Nanobody mutants modelled against dihydroneopterin aldolase

Target, dihydroneopterin aldolase from Alphaproteobacteria: MDDVEEMEVHQRIFLRDYEVVASIGIHEFERKNPQRIIVDVSLEISGDAQKRSAEDRIETVLDYDFLRDCIRDIVIDRHFNLQETLCAEILEICLGPEAVVGARVSTRKPDVYPDCDSVGVEMEFRKGLPEL

Starting nanobody, numbered sequentially along the chain: QVQLQESGGGLVQAGGSLRLSCAASGSIANAFGLGWYRQAPGKQRELVAAIFKGGTINYANSVKGRFTISRDNAANTVYLQMNSLKPEDTAVYYCNVYELSVLTPSKTYWGQGTQVTVSS

All structures and binding outcomes below were predicted computationally, and none was measured.

Mutant 1. With isoleucine in place of Gly54 and lysine in place of Thr56, the nanobody was predicted to bind far worse than the starting template. Both original CDR2 residues had hydrogen-bonded to target Glu92 through their backbones, and Thr56 also through its side chain. The mutant had no reliable pose. Lost hydroxyl bonding or a distorted turn may have outweighed lysine's complementary charge.

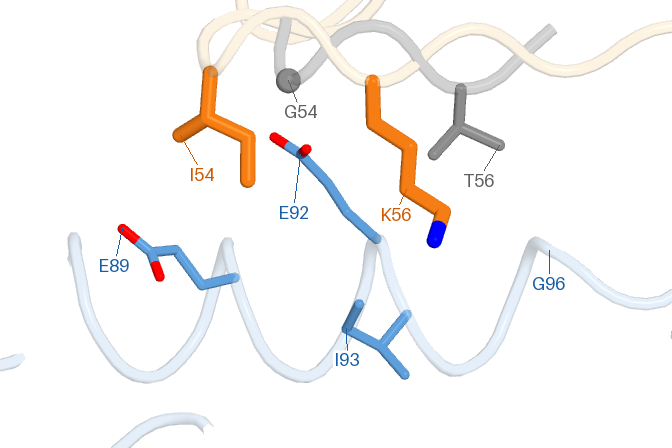
Positions 54 and 56 changed to isoleucine and lysine near target Glu92 and Gly96, with old side chains gray, new ones orange and target residues blue. The close-ups each come from a single predicted structure, whose polar contacts are dashed; a bond that most other predictions lack is treated as absent in the text.

Mutant 2. Methionine in place of Lys53 and leucine in place of Gly55 greatly decreased predicted affinity. Lys53 had only grazed target Glu92, whereas the Gly55 backbone had hydrogen-bonded to it. No dependable complex emerged, possibly because this turn needed backbone angles that glycine adopts most easily.

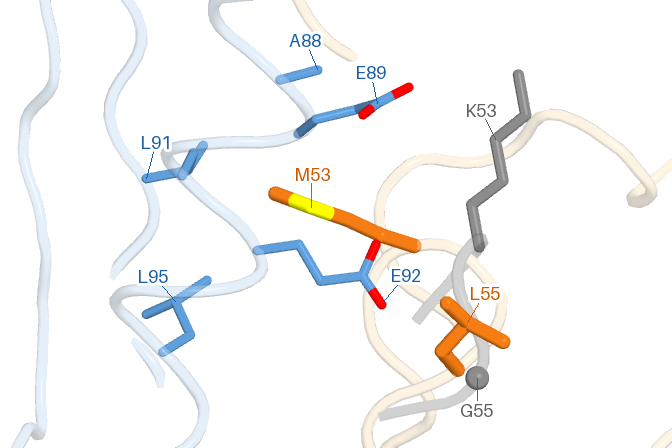
Met53 and Leu55, overlaid on the template's pose, near target Glu89 and Glu92.

Mutant 3. Glutamine in place of Gly55, with serine in place of Thr56, came out far behind in the prediction. The model could not place the mutant with confidence. Serine retained a hydroxyl for target Glu92, so loss of the glycine or of threonine's methyl packing was a plausible cause.

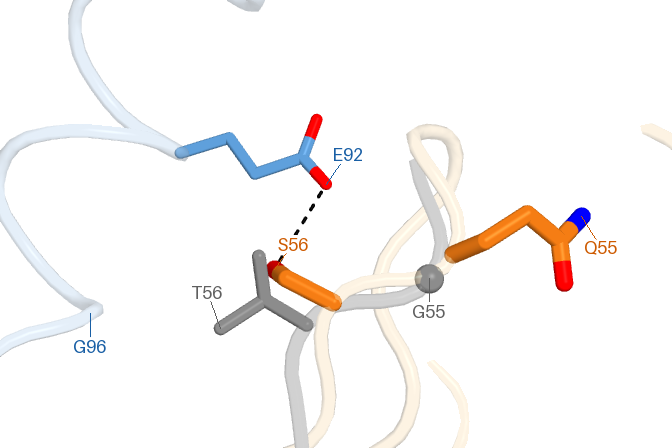
Gln55 and Ser56 near target Glu92 and Gly96.

Mutant 4. Lysine in place of Phe52 and serine in place of Asn58, both in CDR2, were predicted to be highly damaging. Phe52 had rested against target Glu92, Leu95 and Phe125, and Asn58 had hydrogen-bonded to target Lys127. The new pose was uncertain, but lysine would bring charge to a largely nonpolar patch, and serine might not reach Lys127.

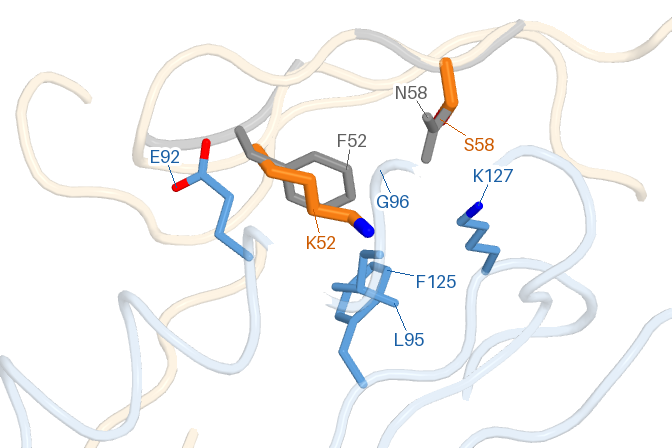
Lys52 and Ser58, overlaid on the template's pose, near target Leu95, Phe125 and Lys127.

Mutant 5. Alanine in place of both Gly33 (CDR1) and Val102 (CDR3) greatly increased predicted affinity. Gly33 had made no consistent contact, whereas Ala33 packed against target Phe125, probably filling a small gap with its methyl group. Ala102 kept valine's contacts with target Glu84 and Val121. Neither change was tested alone, and both entered the template.

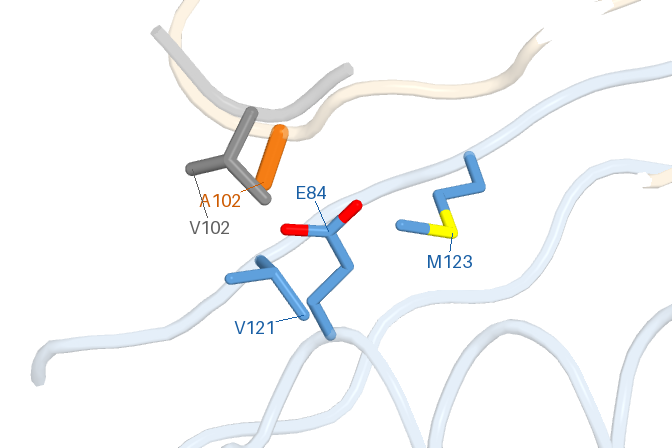
Alanine in place of Val102, near target Glu84, Val121 and Met123.

Mutant 6. A nanobody with aspartate in place of Phe32 and lysine in place of Tyr98 was predicted to bind much worse. In CDR1, Phe32 had covered target Ala88, Leu91, Glu92, Leu95 and Phe125. In CDR3, Tyr98 had touched target Phe125 and Pro130 and hydrogen-bonded to the target's Glu124 backbone. No credible pose remained, consistent with the cost of burying charges against a hydrophobic surface.

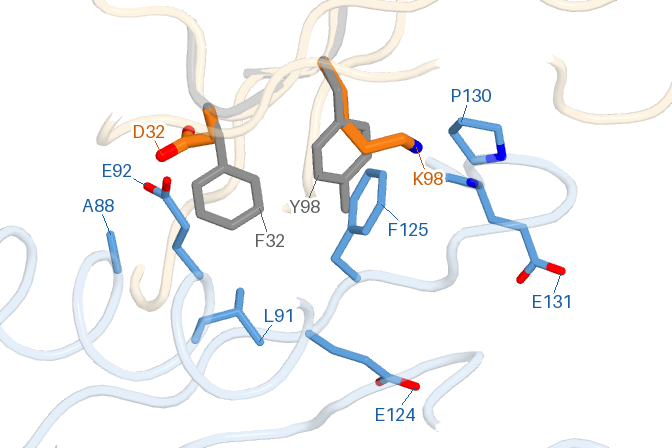
Asp32 and Lys98, overlaid on the template's pose, near target Leu91, Glu124 and Phe125.

Mutant 7. Predicted affinity fell sharply with isoleucine in place of Thr56 and tryptophan in place of Asn58. Isoleucine lacked the hydroxyl that had engaged target Glu92, and tryptophan could not accept a hydrogen bond from target Lys127 as asparagine could. Either loss might explain why the mutant found no convincing pose.

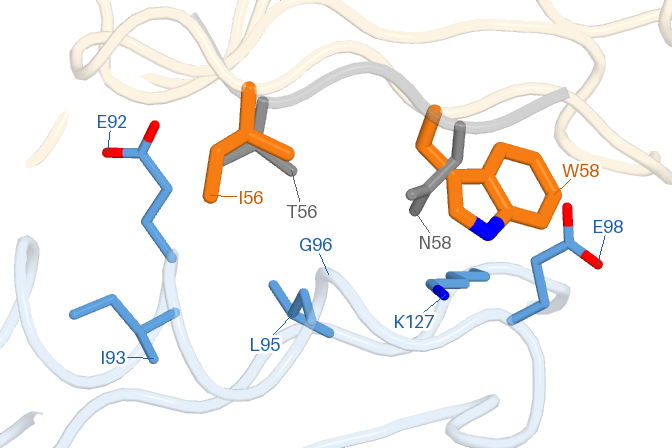
Ile56 and Trp58 near target Glu92, Gly96 and Lys127.

Mutant 8. Tyrosine in place of Phe52, histidine in place of Asn58 and valine in place of Thr108 together came out far behind in the prediction. Thr108, in CDR3, had merely brushed the target's tail at Pro130 to Leu132. Without a trustworthy pose, the likelier causes were an added hydroxyl near target Leu95 and Phe125 or a poorer partner for target Lys127.

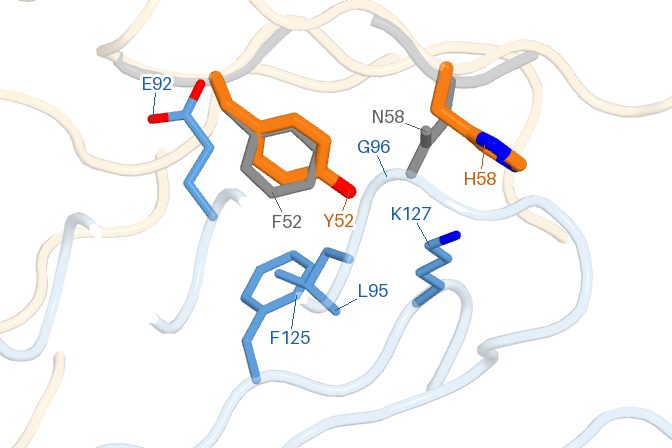
Tyr52 and His58 near target Leu95, Phe125 and Lys127.

Mutant 9. Phenylalanine in place of Lys53, aspartate in place of Asn58 and asparagine in place of Tyr98 were predicted to be very damaging. Phe53 gained packing against target Ala88, Glu89 and Glu92, and Asp58 formed a salt bridge with target Lys127. Asn98 still touched target Phe125 but lost tyrosine's contacts with target Glu124 and Pro130. A polar amide beside Phe125 may have cost more than the new contacts returned.

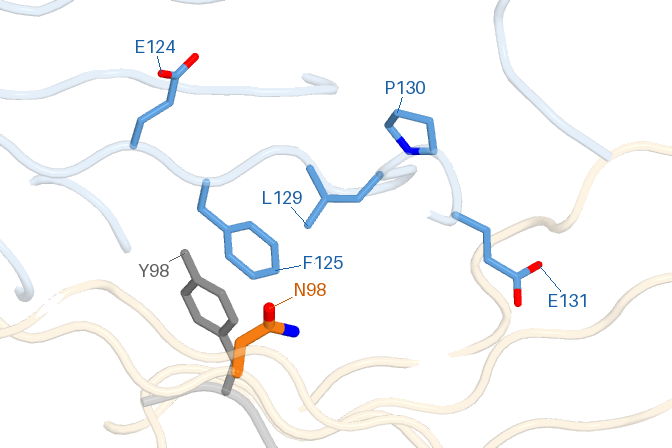
Asparagine in place of Tyr98, near target Glu124, Phe125 and Pro130.

Mutant 10. With glutamate in place of Ala33 and valine in place of Ala102, predicted affinity decreased. Glu33 still met target Phe125, but brought a carboxylate to that nonpolar site. Val102 touched target Glu84 but not Val121, and framework Tyr37 lost its hydrogen bond to the target's Lys127 backbone, suggesting a shifted fit.

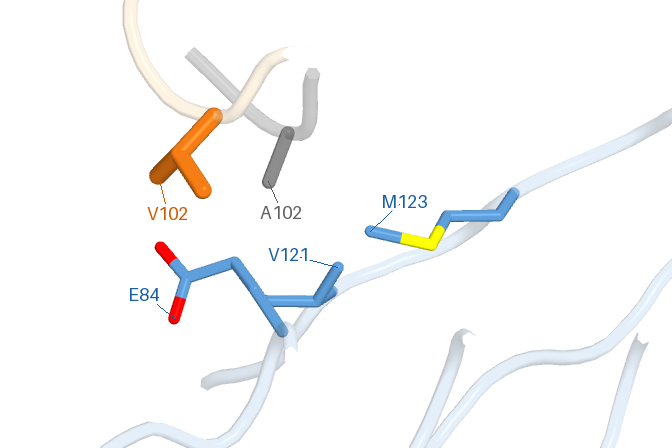
Valine in place of Ala102, near target Glu84 and Val121.

Mutant 11. The combination of tyrosine in place of Phe52, leucine in place of Tyr98 and isoleucine in place of Ala102 was predicted to bind far worse. Its placement was unreliable. Leucine could not reproduce the hydrogen bond to target Glu124, and Tyr52, shared with mutant 8, may again have suited the nonpolar patch poorly.

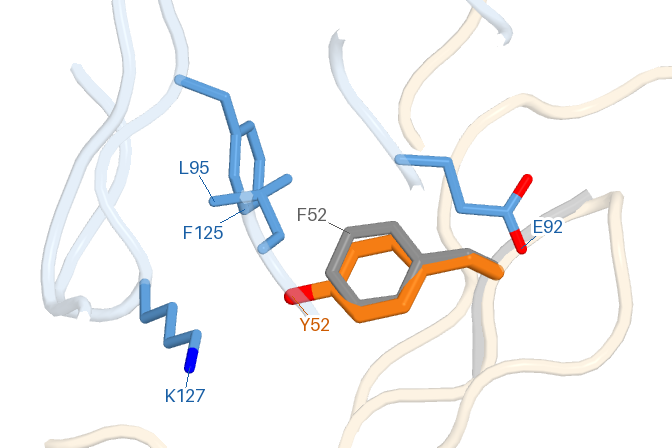
Tyrosine in place of Phe52, near target Glu92, Leu95 and Phe125.

Mutant 12. Valine in place of Tyr98, glycine in place of Thr104 and asparagine in place of Ser106, all in CDR3, came out ahead in the prediction. Val98 kept the packing against target Phe125, while Asn106 took over tyrosine's hydrogen bond to the target's Glu124 backbone. Position 104 made no steady contact before or after. Nanobody Leu100 gained packing against target Ala88 and Leu91 as Ala102 loosened from target Glu84 and Val121. This apparent resettling of the loop may have helped, and all three changes entered the template.

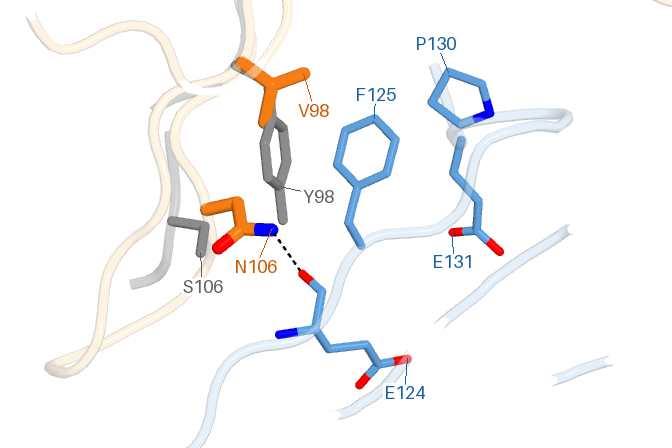
Val98 and Asn106 near target Glu124 and Phe125.

Mutant 13. Glutamate in place of Ala33, proline in place of Leu34 and aspartate in place of Thr108 decreased predicted affinity. Glu33 again lay against target Phe125, and Asp108 only skimmed target Pro130. Position 34 stayed out of contact, although proline could have strained the backbone next to CDR1's contact residues.

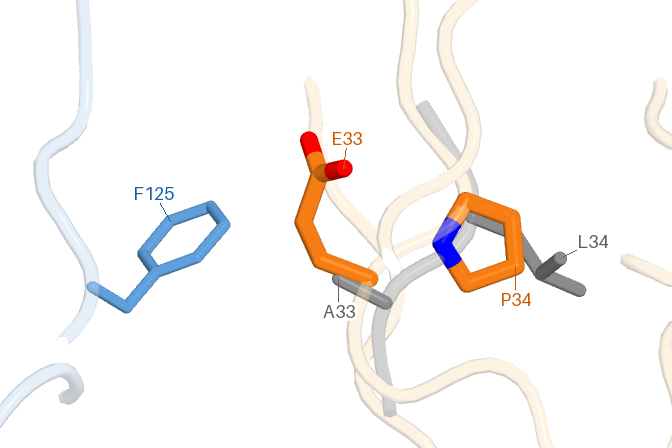
Glu33 and Pro34 near target Phe125.

Mutant 14. Alanine in place of Leu34 and aspartate in place of Thr108 were predicted to be tolerated, with essentially no difference from the template, which was kept. Neither position contacted the target consistently, before or after. This pointed to Glu33 or Pro34, rather than Asp108, as the liability in mutant 13.

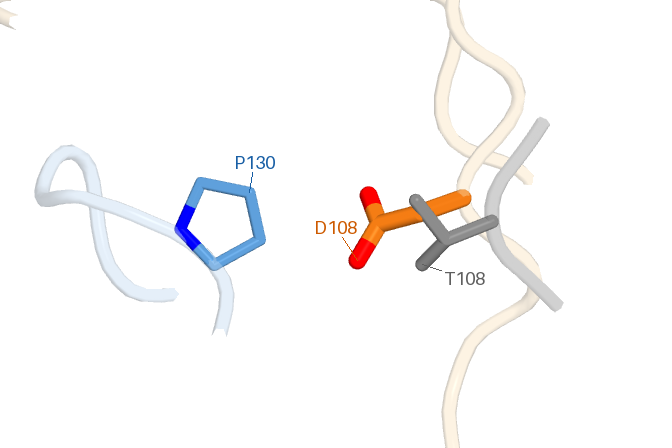
Aspartate in place of Thr108, near target Pro130.

Mutant 15. Threonine in place of Phe52 and tyrosine in place of Leu100 led to much worse predicted binding. Leu100 had nestled against target Ala88, Leu91 and Met123. No well-defined complex was obtained. Tyrosine may have crowded that site, while threonine probably covered too little of target Leu95 and Phe125.

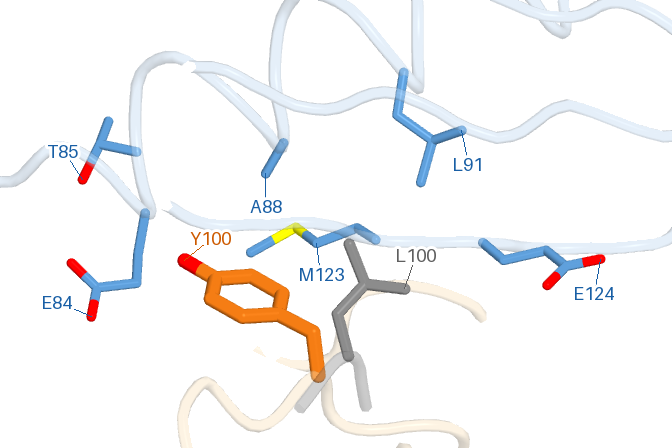
Tyrosine in place of Leu100, near target Ala88, Leu91 and Met123.

Mutant 16. Tryptophan in place of Asn58, with histidine in place of Ala102, was predicted to be strongly damaging. His102 touched target Leu82 and hydrogen-bonded to target Glu84, as did the backbone of nanobody Leu103. However, Trp58 only packed against target Lys127, losing asparagine's hydrogen bonds to it and to the target's Gly96 backbone. Nanobody Phe32 also left target Glu92 and Leu95, and Tyr37 lost its hydrogen bond, suggesting that peripheral contacts came at the core's expense.

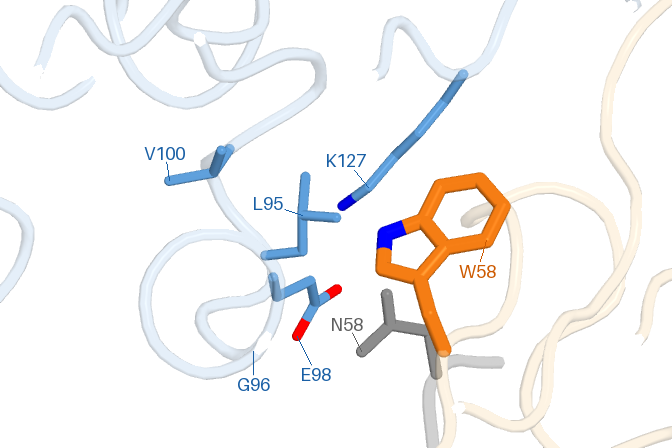
Tryptophan in place of Asn58, near target Gly96 and Lys127.

Mutant 17. Arginine in place of both Gly54 and Ala102 came out behind in the prediction. Arg54 kept the backbone hydrogen bond to target Glu92 and formed a salt bridge with target Glu89, but approached target Arg78. Arg102 paired with target Glu84, and framework Trp110 gained contact with target Leu132. Repulsion from Arg78 or loss of the glycine may have outweighed these exposed salt bridges.

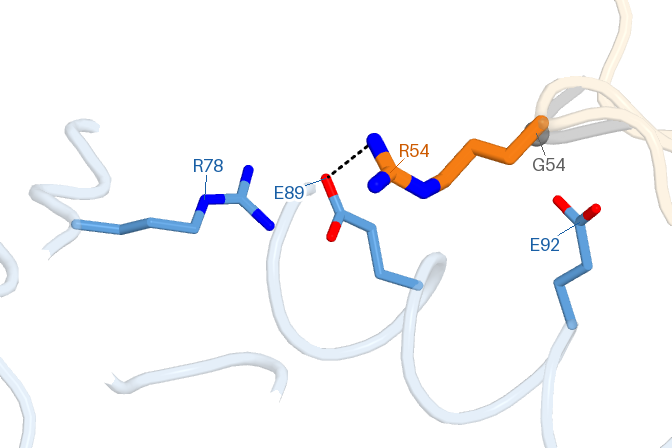
Arginine in place of Gly54, near target Arg78, Glu89 and Glu92.

The best design was mutant 12, carrying Ala33, Val98, Ala102, Gly104 and Asn106. It was predicted to bind far better than the starting nanobody, with moderate confidence in the interface.

Final sequence: QVQLQESGGGLVQAGGSLRLSCAASGSIANAFALGWYRQAPGKQRELVAAIFKGGTINYANSVKGRFTISRDNAANTVYLQMNSLKPEDTAVYYCNVVELSALGPNKTYWGQGTQVTVSS

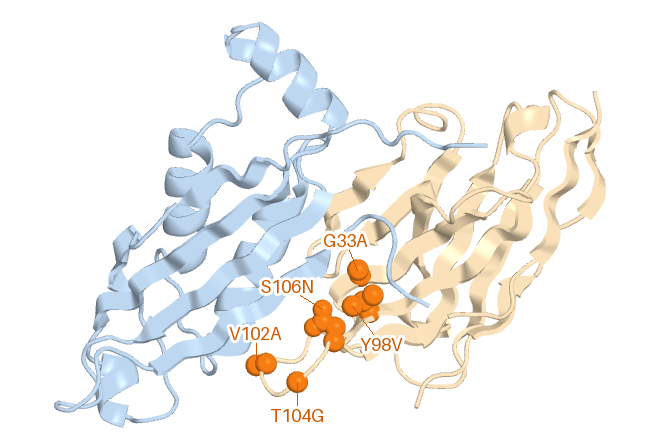
The final complex, with the target pale blue, the nanobody pale orange and side chains differing from the start as orange spheres.

Although changes were always tested in combination, the predictions favored close nonpolar packing on the target's helix (Ala88, Leu91, Leu95) and strand (Met123, Phe125). The nanobody supplied this through aromatic Phe32 and Phe52, small Ala33, and aliphatic Val98 and Leu100.

Around that core, they favored Gly54, Gly55 and Thr56 for hydrogen bonding to target Glu92, Asn58 for target Gly96 and Lys127, and Asn106 for the target's Glu124 backbone. The framework, never varied, added Tyr37 and Leu47 at target Lys127, Asn61 and Lys64 at target Glu98, and Trp110 at target Pro130.

The predictions argued against charge beside target Phe125, replacing the CDR2 glycines or Phe52, and larger side chains at nanobody positions 58, 100 and 102. No mutant that added a salt bridge came out ahead.